Side-chain edits in an antibody Fv against a response regulator receiver protein

The target was a response regulator receiver protein from Sphingobacteriaceae.

Target sequence: MTKKKTMLYVEDDSEMQGLIMDILDYEGIEVIMDTGKNLYRLLDEHEVGMILMDENLRWCQGSDLCKQLKSLSNYQHVPVIMISGLWDIPSIALECGADGYIRKPFDMYDIMSTINLHYAHS

Starting Fv, numbered sequentially along each chain: VH: QVQLVESGGGVVQPGRSLRLSCAASGFNFRYSELHWVRQAPGKGLEWVAVIESNPNIKSYIESVKGRFTISRDNSKNTLYLQMNSLRVEDTAVYYCALDEDVFEQSSFNWGQGTLVTVSS VL: DVVMTQSPLSLAVTLGQPASISCRSTQSVKYLGGINQLNWFQQRPGQSPRRLIYKASDRDSGVPDRFSGSESGTDFTLKISRVEAEDVGLYYCMQDLHDPETFGQGTKVEIK

Predicted starting complex, target first:
């Protein structure tokens, strides 16, 4: 029986992708990356337990994508954690229906404490 | 400091194969989105293929599907285009291109191109 | 496929005068109603292309502010406020939302 679900990391900045993937790989978390372009296909193809979503995406604002996901019955159950350097990220996360947020700049502790809080409840 | 250098072009007869390479440096190749774009002599730009950082996510224009294969080798920082069953209409300069965001700054970088001539 | 149609295909401009190039797409290039995925490239004679504009109106790094992009629905415009000799070349719009990604047919800009 599968005990772990995959994390979907939505980000299009290559340096941020490298940084966060190194942290998640160190912690042994299975992660699929996407720039936002393949999001729904990947959600349909994989058993995704959490989405880590950057606010600044080439295709749209991540908060708009989160809001859309939360409005769709097939996807609204998937926890979404927003990542942003914006000072008002708590308000952005609340307004888009995200389950939590991580403020830039962050360290390994910031990421892992947020993930463990939400991953454990799913 | 991004550098993209294509190689492998040449003159070949229809039905033959070529493999193009794009040697890359100056960016995080492992997490990059890489493209091939071509330009026939005296004609416009035509997008050919893309490969994402997940190398199983690929796309092609219809006219090359089944004949061309895009691939990447992250250990060598190299992008490839395997071109089989070449046709005269595949004659073009082939560019590799990088589409990336770094620290919220977007850039789009091109190589200098490599010429493929398909003629009998 | 999304067709990108440029107008004019050729443009002769006096130095220091403005130039304007249109691009029209057959479909919306906004991802989920968000940001237009429309680019403008310049190709000087004998050179590789370079990007001028992305997201319909954002200038790429190092691009002079005499270049600007605008949008209205599926209509896009590249403007050069004061054409310089170095602006001679080919200009292409390109959408990168829909598979396959597609370029316009190009506009040749010359000095008359």

All structures and binding outcomes below were predicted by computation, and none was measured.

Trial 1 made two edits in heavy-chain CDR-H1, N28Y and Y31N, and computed binding went down relative to the starting design, which served as the first reference. Heavy-chain Y31 had rested against target S14, Q17, G18 and M21 on a helix and M33 on a strand, while heavy-chain N28 had only grazed that helix. The variant could not be placed reliably on the target. Replacing a broad aromatic ring with a small amide was a plausible cause, but the two edits were not tested separately.

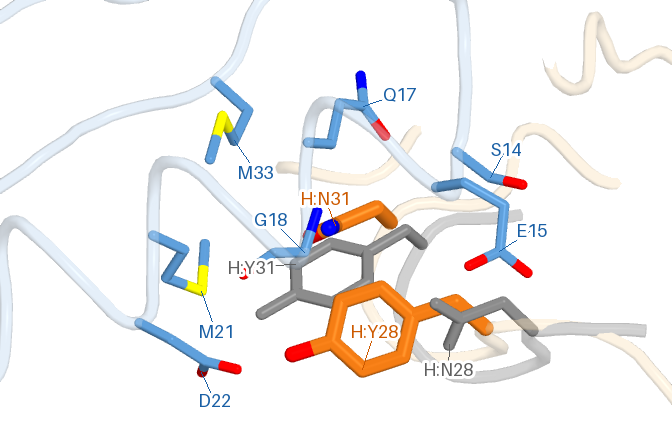
Heavy-chain N28Y and Y31N near target S14, Q17, G18, M21 and M33, with old side chains in gray, new ones in orange and target residues in blue. These views use one predicted model apiece and draw its polar contacts as dashes; the text follows the consensus of the predictions, so the two can differ.

Trial 2 introduced light-chain L97F in CDR-L3, and computed binding fell. The leucine had made only marginal contact with target K37. A larger, stiffer ring may have been hard to accommodate there, although the model gave no dependable arrangement of the complex in which to check this.

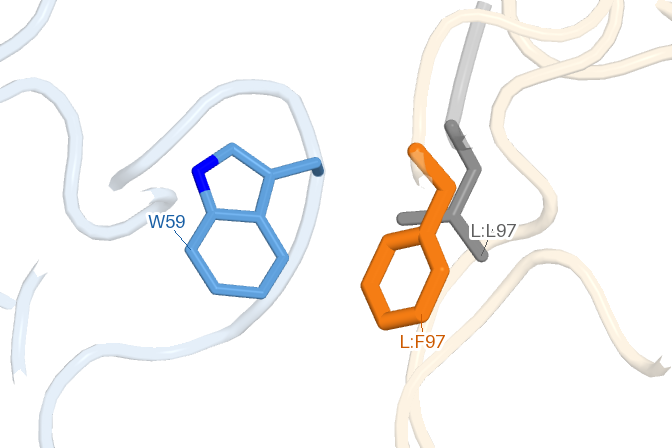
Light-chain L97F beside target W59.

In trial 3, heavy-chain S106T in CDR-H3 lowered computed binding. The serine had no consistent contact with the target, and the position of the threonine variant was uncertain, so contacts did not explain the loss. Threonine branches close to the backbone and could have affected the shape of the loop.

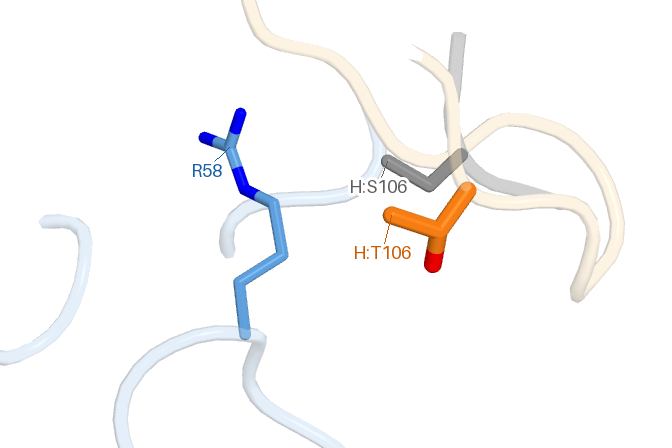
Heavy-chain S106T with target R58.

Trial 4 tested heavy-chain D99N, also in CDR-H3, and computed binding went up. The aspartate had formed a salt bridge with target R58, a loop residue, whereas the similarly sized but neutral asparagine only brushed it. Losing that bridge did not in itself account for a gain. One possibility was that taking a charged carboxylate out of water had cost more than the pairing repaid. This variant became the reference.

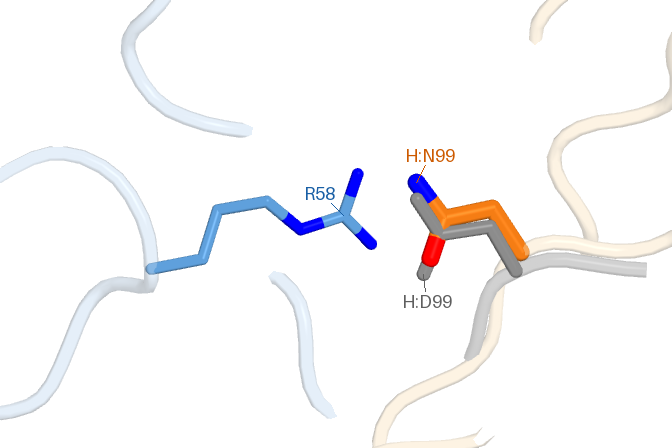
Heavy-chain D99N next to target R58.

With heavy-chain E104I in trial 5, computed binding dropped sharply. In the reference, this CDR-H3 glutamate had hydrogen-bonded through its backbone to target D13. The variant had no trustworthy placement. An isoleucine backbone can in principle make the same bond, so the damage may have been indirect, with the branched, nonpolar side chain disturbing the loop or sitting poorly in polar surroundings.

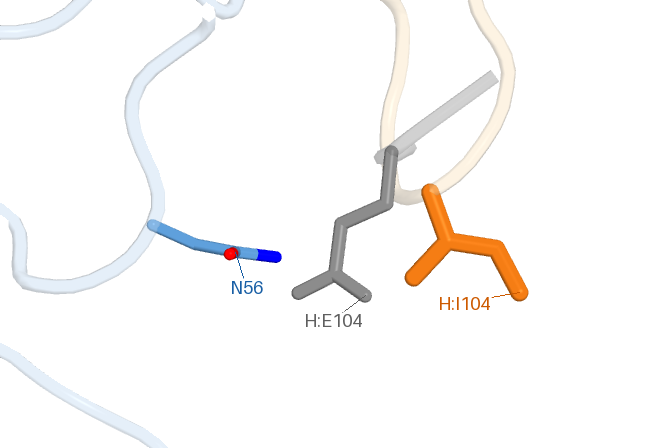
Heavy-chain E104I near target N56.

Trial 6 combined heavy-chain V102T in CDR-H3 with light-chain Y31H in CDR-L1, and computed binding went far down. The valine had lightly touched target D13, S14 and E15. The tyrosine had done much more, hydrogen-bonding to the backbone of target G36 and lying against G36, K37, W59 and C60. A smaller, more polar histidine might have covered those loop residues poorly, but with two edits and an unsettled complex, the loss could not be assigned to either.

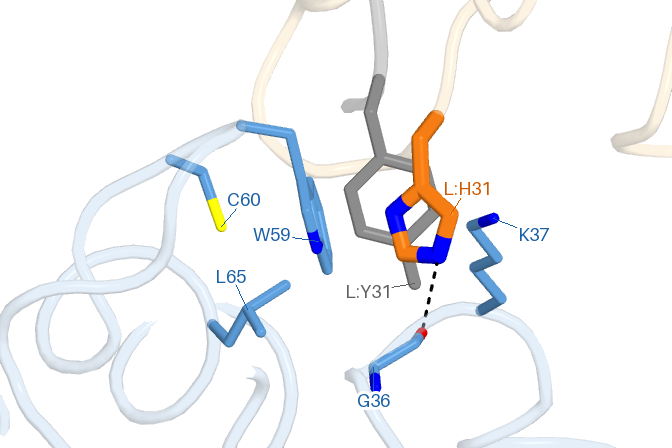
Light-chain Y31H among target G36, K37, W59, C60 and L65.

Trial 7, heavy-chain I57F in CDR-H2, left computed binding about the same. The isoleucine had contacted target N38 and L42, and the phenylalanine kept both while also reaching R41. Meanwhile target K37 changed partners, gaining salt bridges with heavy-chain E33 and E52 but losing one with light-chain E101, along with a hydrogen bond to the backbone of light-chain D96. These changes may have offset each other, and the edit was not kept.

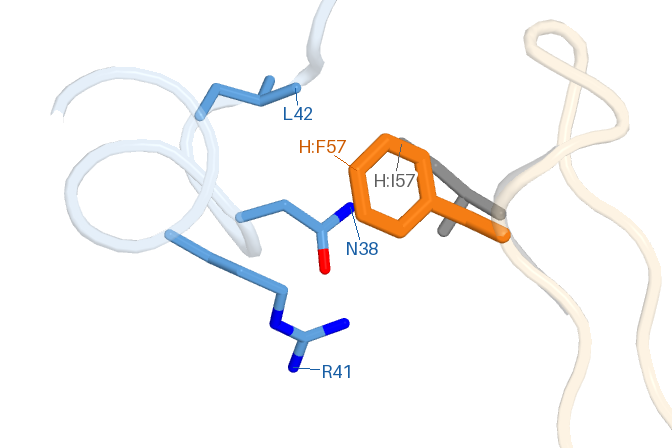
Heavy-chain I57F with target N38, R41 and L42.

Trial 8 made the single edit light-chain Y31E, and computed binding fell steeply. No reliable contacts could be read for the glutamate. The tyrosine ring had covered target G36, K37, W59 and C60, and a flexible, charged side chain was probably a poor substitute against the tryptophan and cysteine. Because this edit stood alone, it showed the sensitivity of the position more directly than trial 6 had.

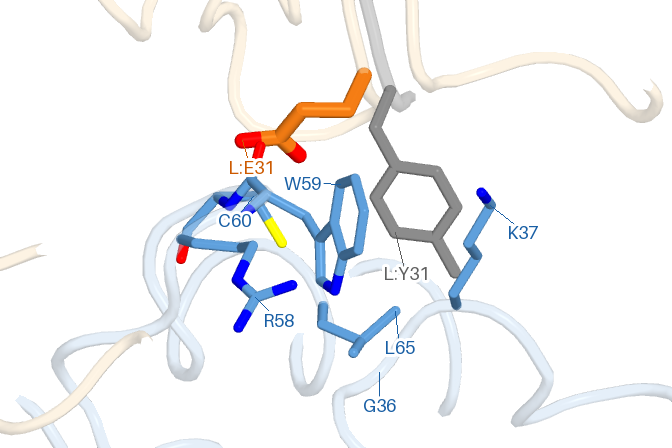
Light-chain Y31E, overlaid on the reference's pose, with target G36, K37, R58, W59, C60 and L65.

In trial 9, heavy-chain I57Y and V102N together sent computed binding far down. The isoleucine had lain against target N38 and L42, and the valine had skimmed target D13, S14 and E15; where their replacements sat remained unclear. Since position 57 had tolerated phenylalanine, and both trials that put a polar residue at 102 had fared badly, suspicion fell on the loss of the valine. It was never edited alone, however, and the tyrosine's hydroxyl could also have mattered.

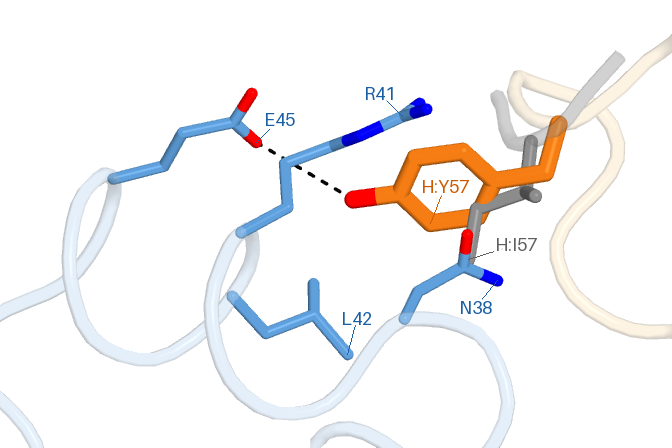
Heavy-chain I57Y near target N38, R41, L42 and E45.

Trial 10 made heavy-chain N99Y, and computed binding rose. Where the asparagine had scarcely reached target R58, the tyrosine both lay against it and hydrogen-bonded to it. Tyrosine suits arginine because it offers a flat face and a polar hydroxyl without carrying a charge, which could explain why it outdid both aspartate and asparagine here.

The light chain adjusted too. Its D96 gained a salt bridge with target R58, its L32 met target C60, and its L97 met target W59. In exchange, light-chain Y31 lost its hydrogen bond to target G36, and light-chain I35 lost its close contact with target W59 and C60. The variant was carried forward as the reference.

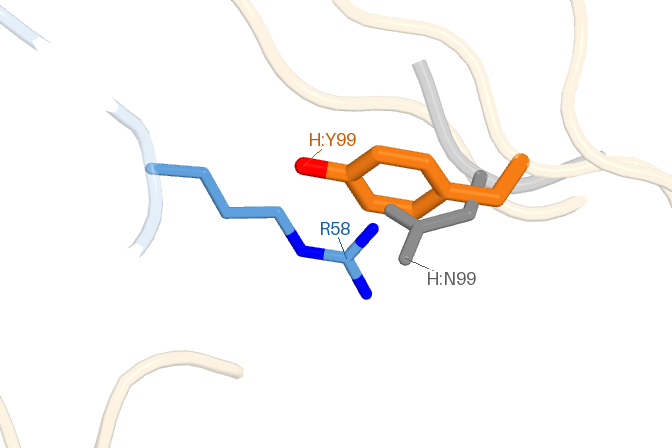
Heavy-chain N99Y beside target R58.

After heavy-chain Y31H in trial 11, computed binding was lower. The histidine stayed against target S14, Q17 and G18 and added hydrogen bonds, one to Q17 and one through its own backbone to S14. It no longer reached target M21 or M33, however. Covering those nonpolar methionines appeared to be worth more than the new polar bonds, a reading that also fitted the asparagine in trial 1.

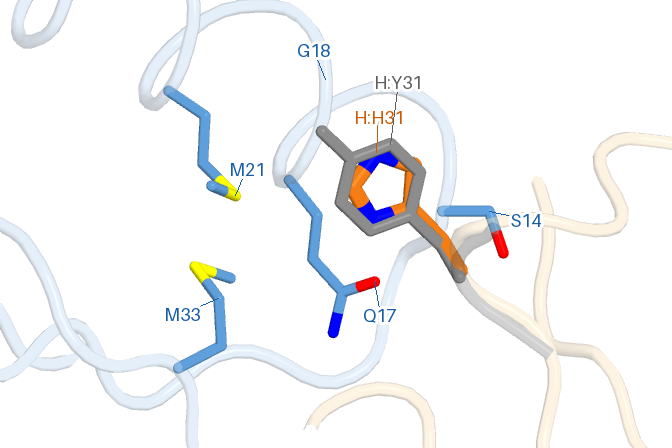
Heavy-chain Y31H with target S14, Q17, G18, M21 and M33.

Trial 12 tried heavy-chain Y31W, and computed binding held roughly level. The tryptophan covered the same target residues as the tyrosine, including both methionines. This supported the idea that the site needed a ring large enough to span the patch, with little to gain from further bulk. The reference kept its tyrosine.

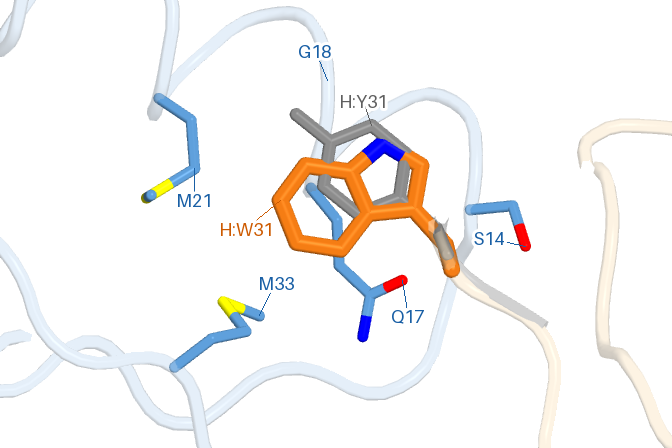
Heavy-chain Y31W with target S14, Q17, G18, M21 and M33.

Trial 13 paired heavy-chain D101K in CDR-H3 with light-chain I35P in CDR-L1, and computed binding went up. The aspartate had sat close to target D12, putting two negative charges side by side. The lysine formed a salt bridge with D12 instead, lay along target D12 and D13, and hydrogen-bonded to the backbone of target N56, while its own backbone kept the bonds to target S14. At light-chain position 35, contact was faint both before, with target W59, and after, with target R58 and W59.

Elsewhere, heavy-chain N54 gained a hydrogen bond to the backbone of target M33, and heavy-chain E104 came near the like charges of target D13 and D54. The charge reversal offered the clearest chemical explanation, but proline can reshape a loop, and neither edit was isolated. Both passed into the new reference.

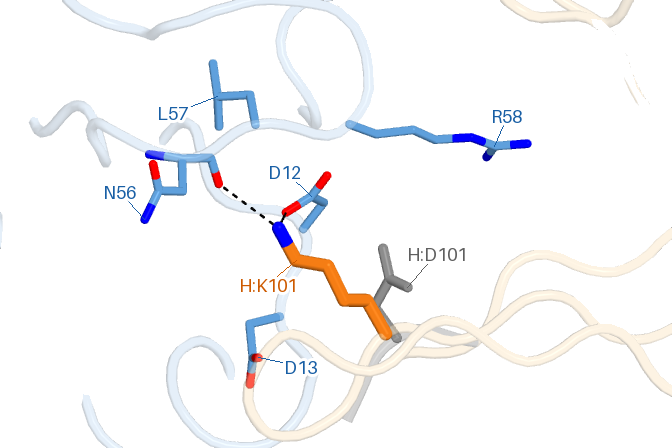
Heavy-chain D101K among target D12, D13, N56, L57 and R58.

Trial 14 joined heavy-chain Y31W to light-chain D96Y in CDR-L3, with computed binding essentially unchanged. The tryptophan again reproduced the tyrosine's contacts. The new light-chain Y96 kept the backbone hydrogen bond to target K37 but exchanged a salt bridge with target R58 for packing against R58 and W59, while light-chain L97 lost its hold on W59. This looked like an even trade, and neither edit was retained.

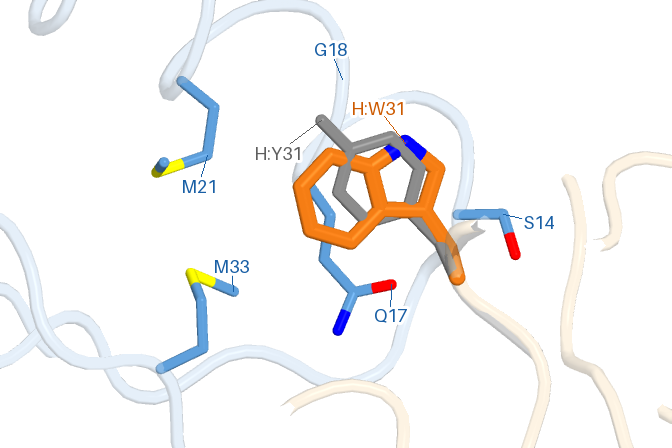
Heavy-chain Y31W beside target S14, Q17, G18, M21 and M33.

In trial 15, heavy-chain S53L in CDR-H2 and light-chain L97M made little difference to computed binding. The leucine settled against target M33, which the serine had only grazed, and the methionine added packing on target K37 while keeping the backbone bond to it and the contact with target W59. Heavy-chain N28 also gained a hydrogen bond to target S14, and heavy-chain I57 met target L42. Against this, heavy-chain Y31 lost target M21, and heavy-chain N54 lost its bond to target M33. Contacts seemed merely to have been redistributed, and the reference stood.

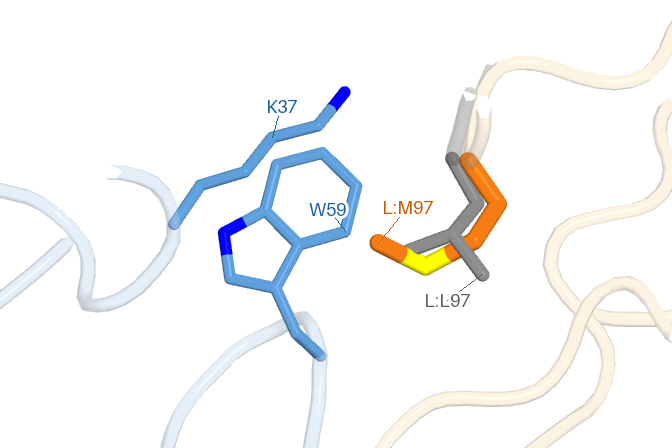
Light-chain L97M with target K37 and W59.

Trial 16 made the adjacent heavy-chain edits E100R and K101S, and computed binding stayed about where it was. The glutamate had packed and hydrogen-bonded with target S14, which the arginine hardly touched. The serine kept the backbone bonds to S14 and contact with target D12, but gave up the salt bridge and the bond to target N56. Heavy-chain Y99 now packed and hydrogen-bonded with D12, heavy-chain E104 was no longer close to the charge of target D13, and heavy-chain N54 lost its bond to target M33. The lysine's salt bridge thus appeared dispensable in this setting, suggesting that avoiding an acid at 101 mattered more than supplying a base. These edits were not carried forward.

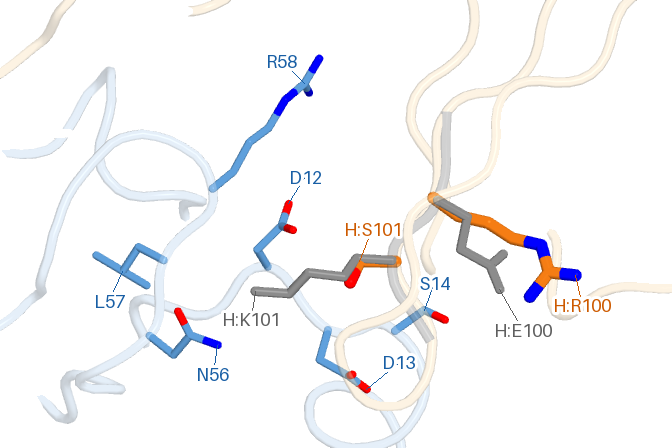
Heavy-chain E100R and K101S near target D12, D13, S14, N56 and R58.

The best design overall was the reference from trial 13, which differed from the start by heavy-chain D99Y and D101K and light-chain I35P. Its computed binding was far above that of the start, and its interface was predicted with confidence.

Final Fv: VH: QVQLVESGGGVVQPGRSLRLSCAASGFNFRYSELHWVRQAPGKGLEWVAVIESNPNIKSYIESVKGRFTISRDNSKNTLYLQMNSLRVEDTAVYYCALYEKVFEQSSFNWGQGTLVTVSS VL: DVVMTQSPLSLAVTLGQPASISCRSTQSVKYLGGPNQLNWFQQRPGQSPRRLIYKASDRDSGVPDRFSGSESGTDFTLKISRVEAEDVGLYYCMQDLHDPETFGQGTKVEIK

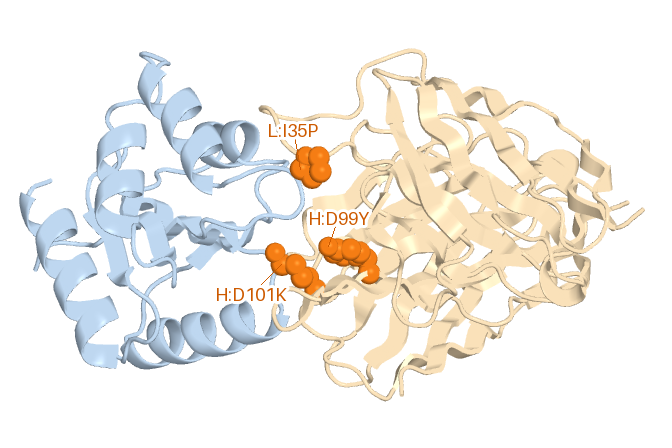
The whole final complex, with the target in pale blue, the binder in pale orange and the side chains that differ from the start as orange spheres.

Taken together, the predictions favored an interface carried by aromatic side chains on three patches of the target. Heavy-chain position 31 needed tyrosine or tryptophan to reach target M21 and M33. Light-chain position 31 did best with tyrosine against target W59 and C60, and heavy-chain position 99 did best with tyrosine against target R58. Around these, the backbone of heavy-chain CDR-H3 bonded to target D13 and S14, and that of light-chain CDR-L3 to target K37. Beside target D12, the favored design had lysine at heavy-chain 101, introduced together with light-chain P35, although serine did about as well when paired with heavy-chain R100.

The predictions argued against aspartate at heavy-chain 99 and probably 101, and against smaller polar replacements for either Y31. They also favored keeping heavy-chain E104 and S106 and, less certainly, V102, and avoiding phenylalanine at light-chain 97. Extra bulk at heavy-chain 53 or 57 or light-chain 96 added local contacts, but the variants carrying it lost others and showed no clear rise in computed binding.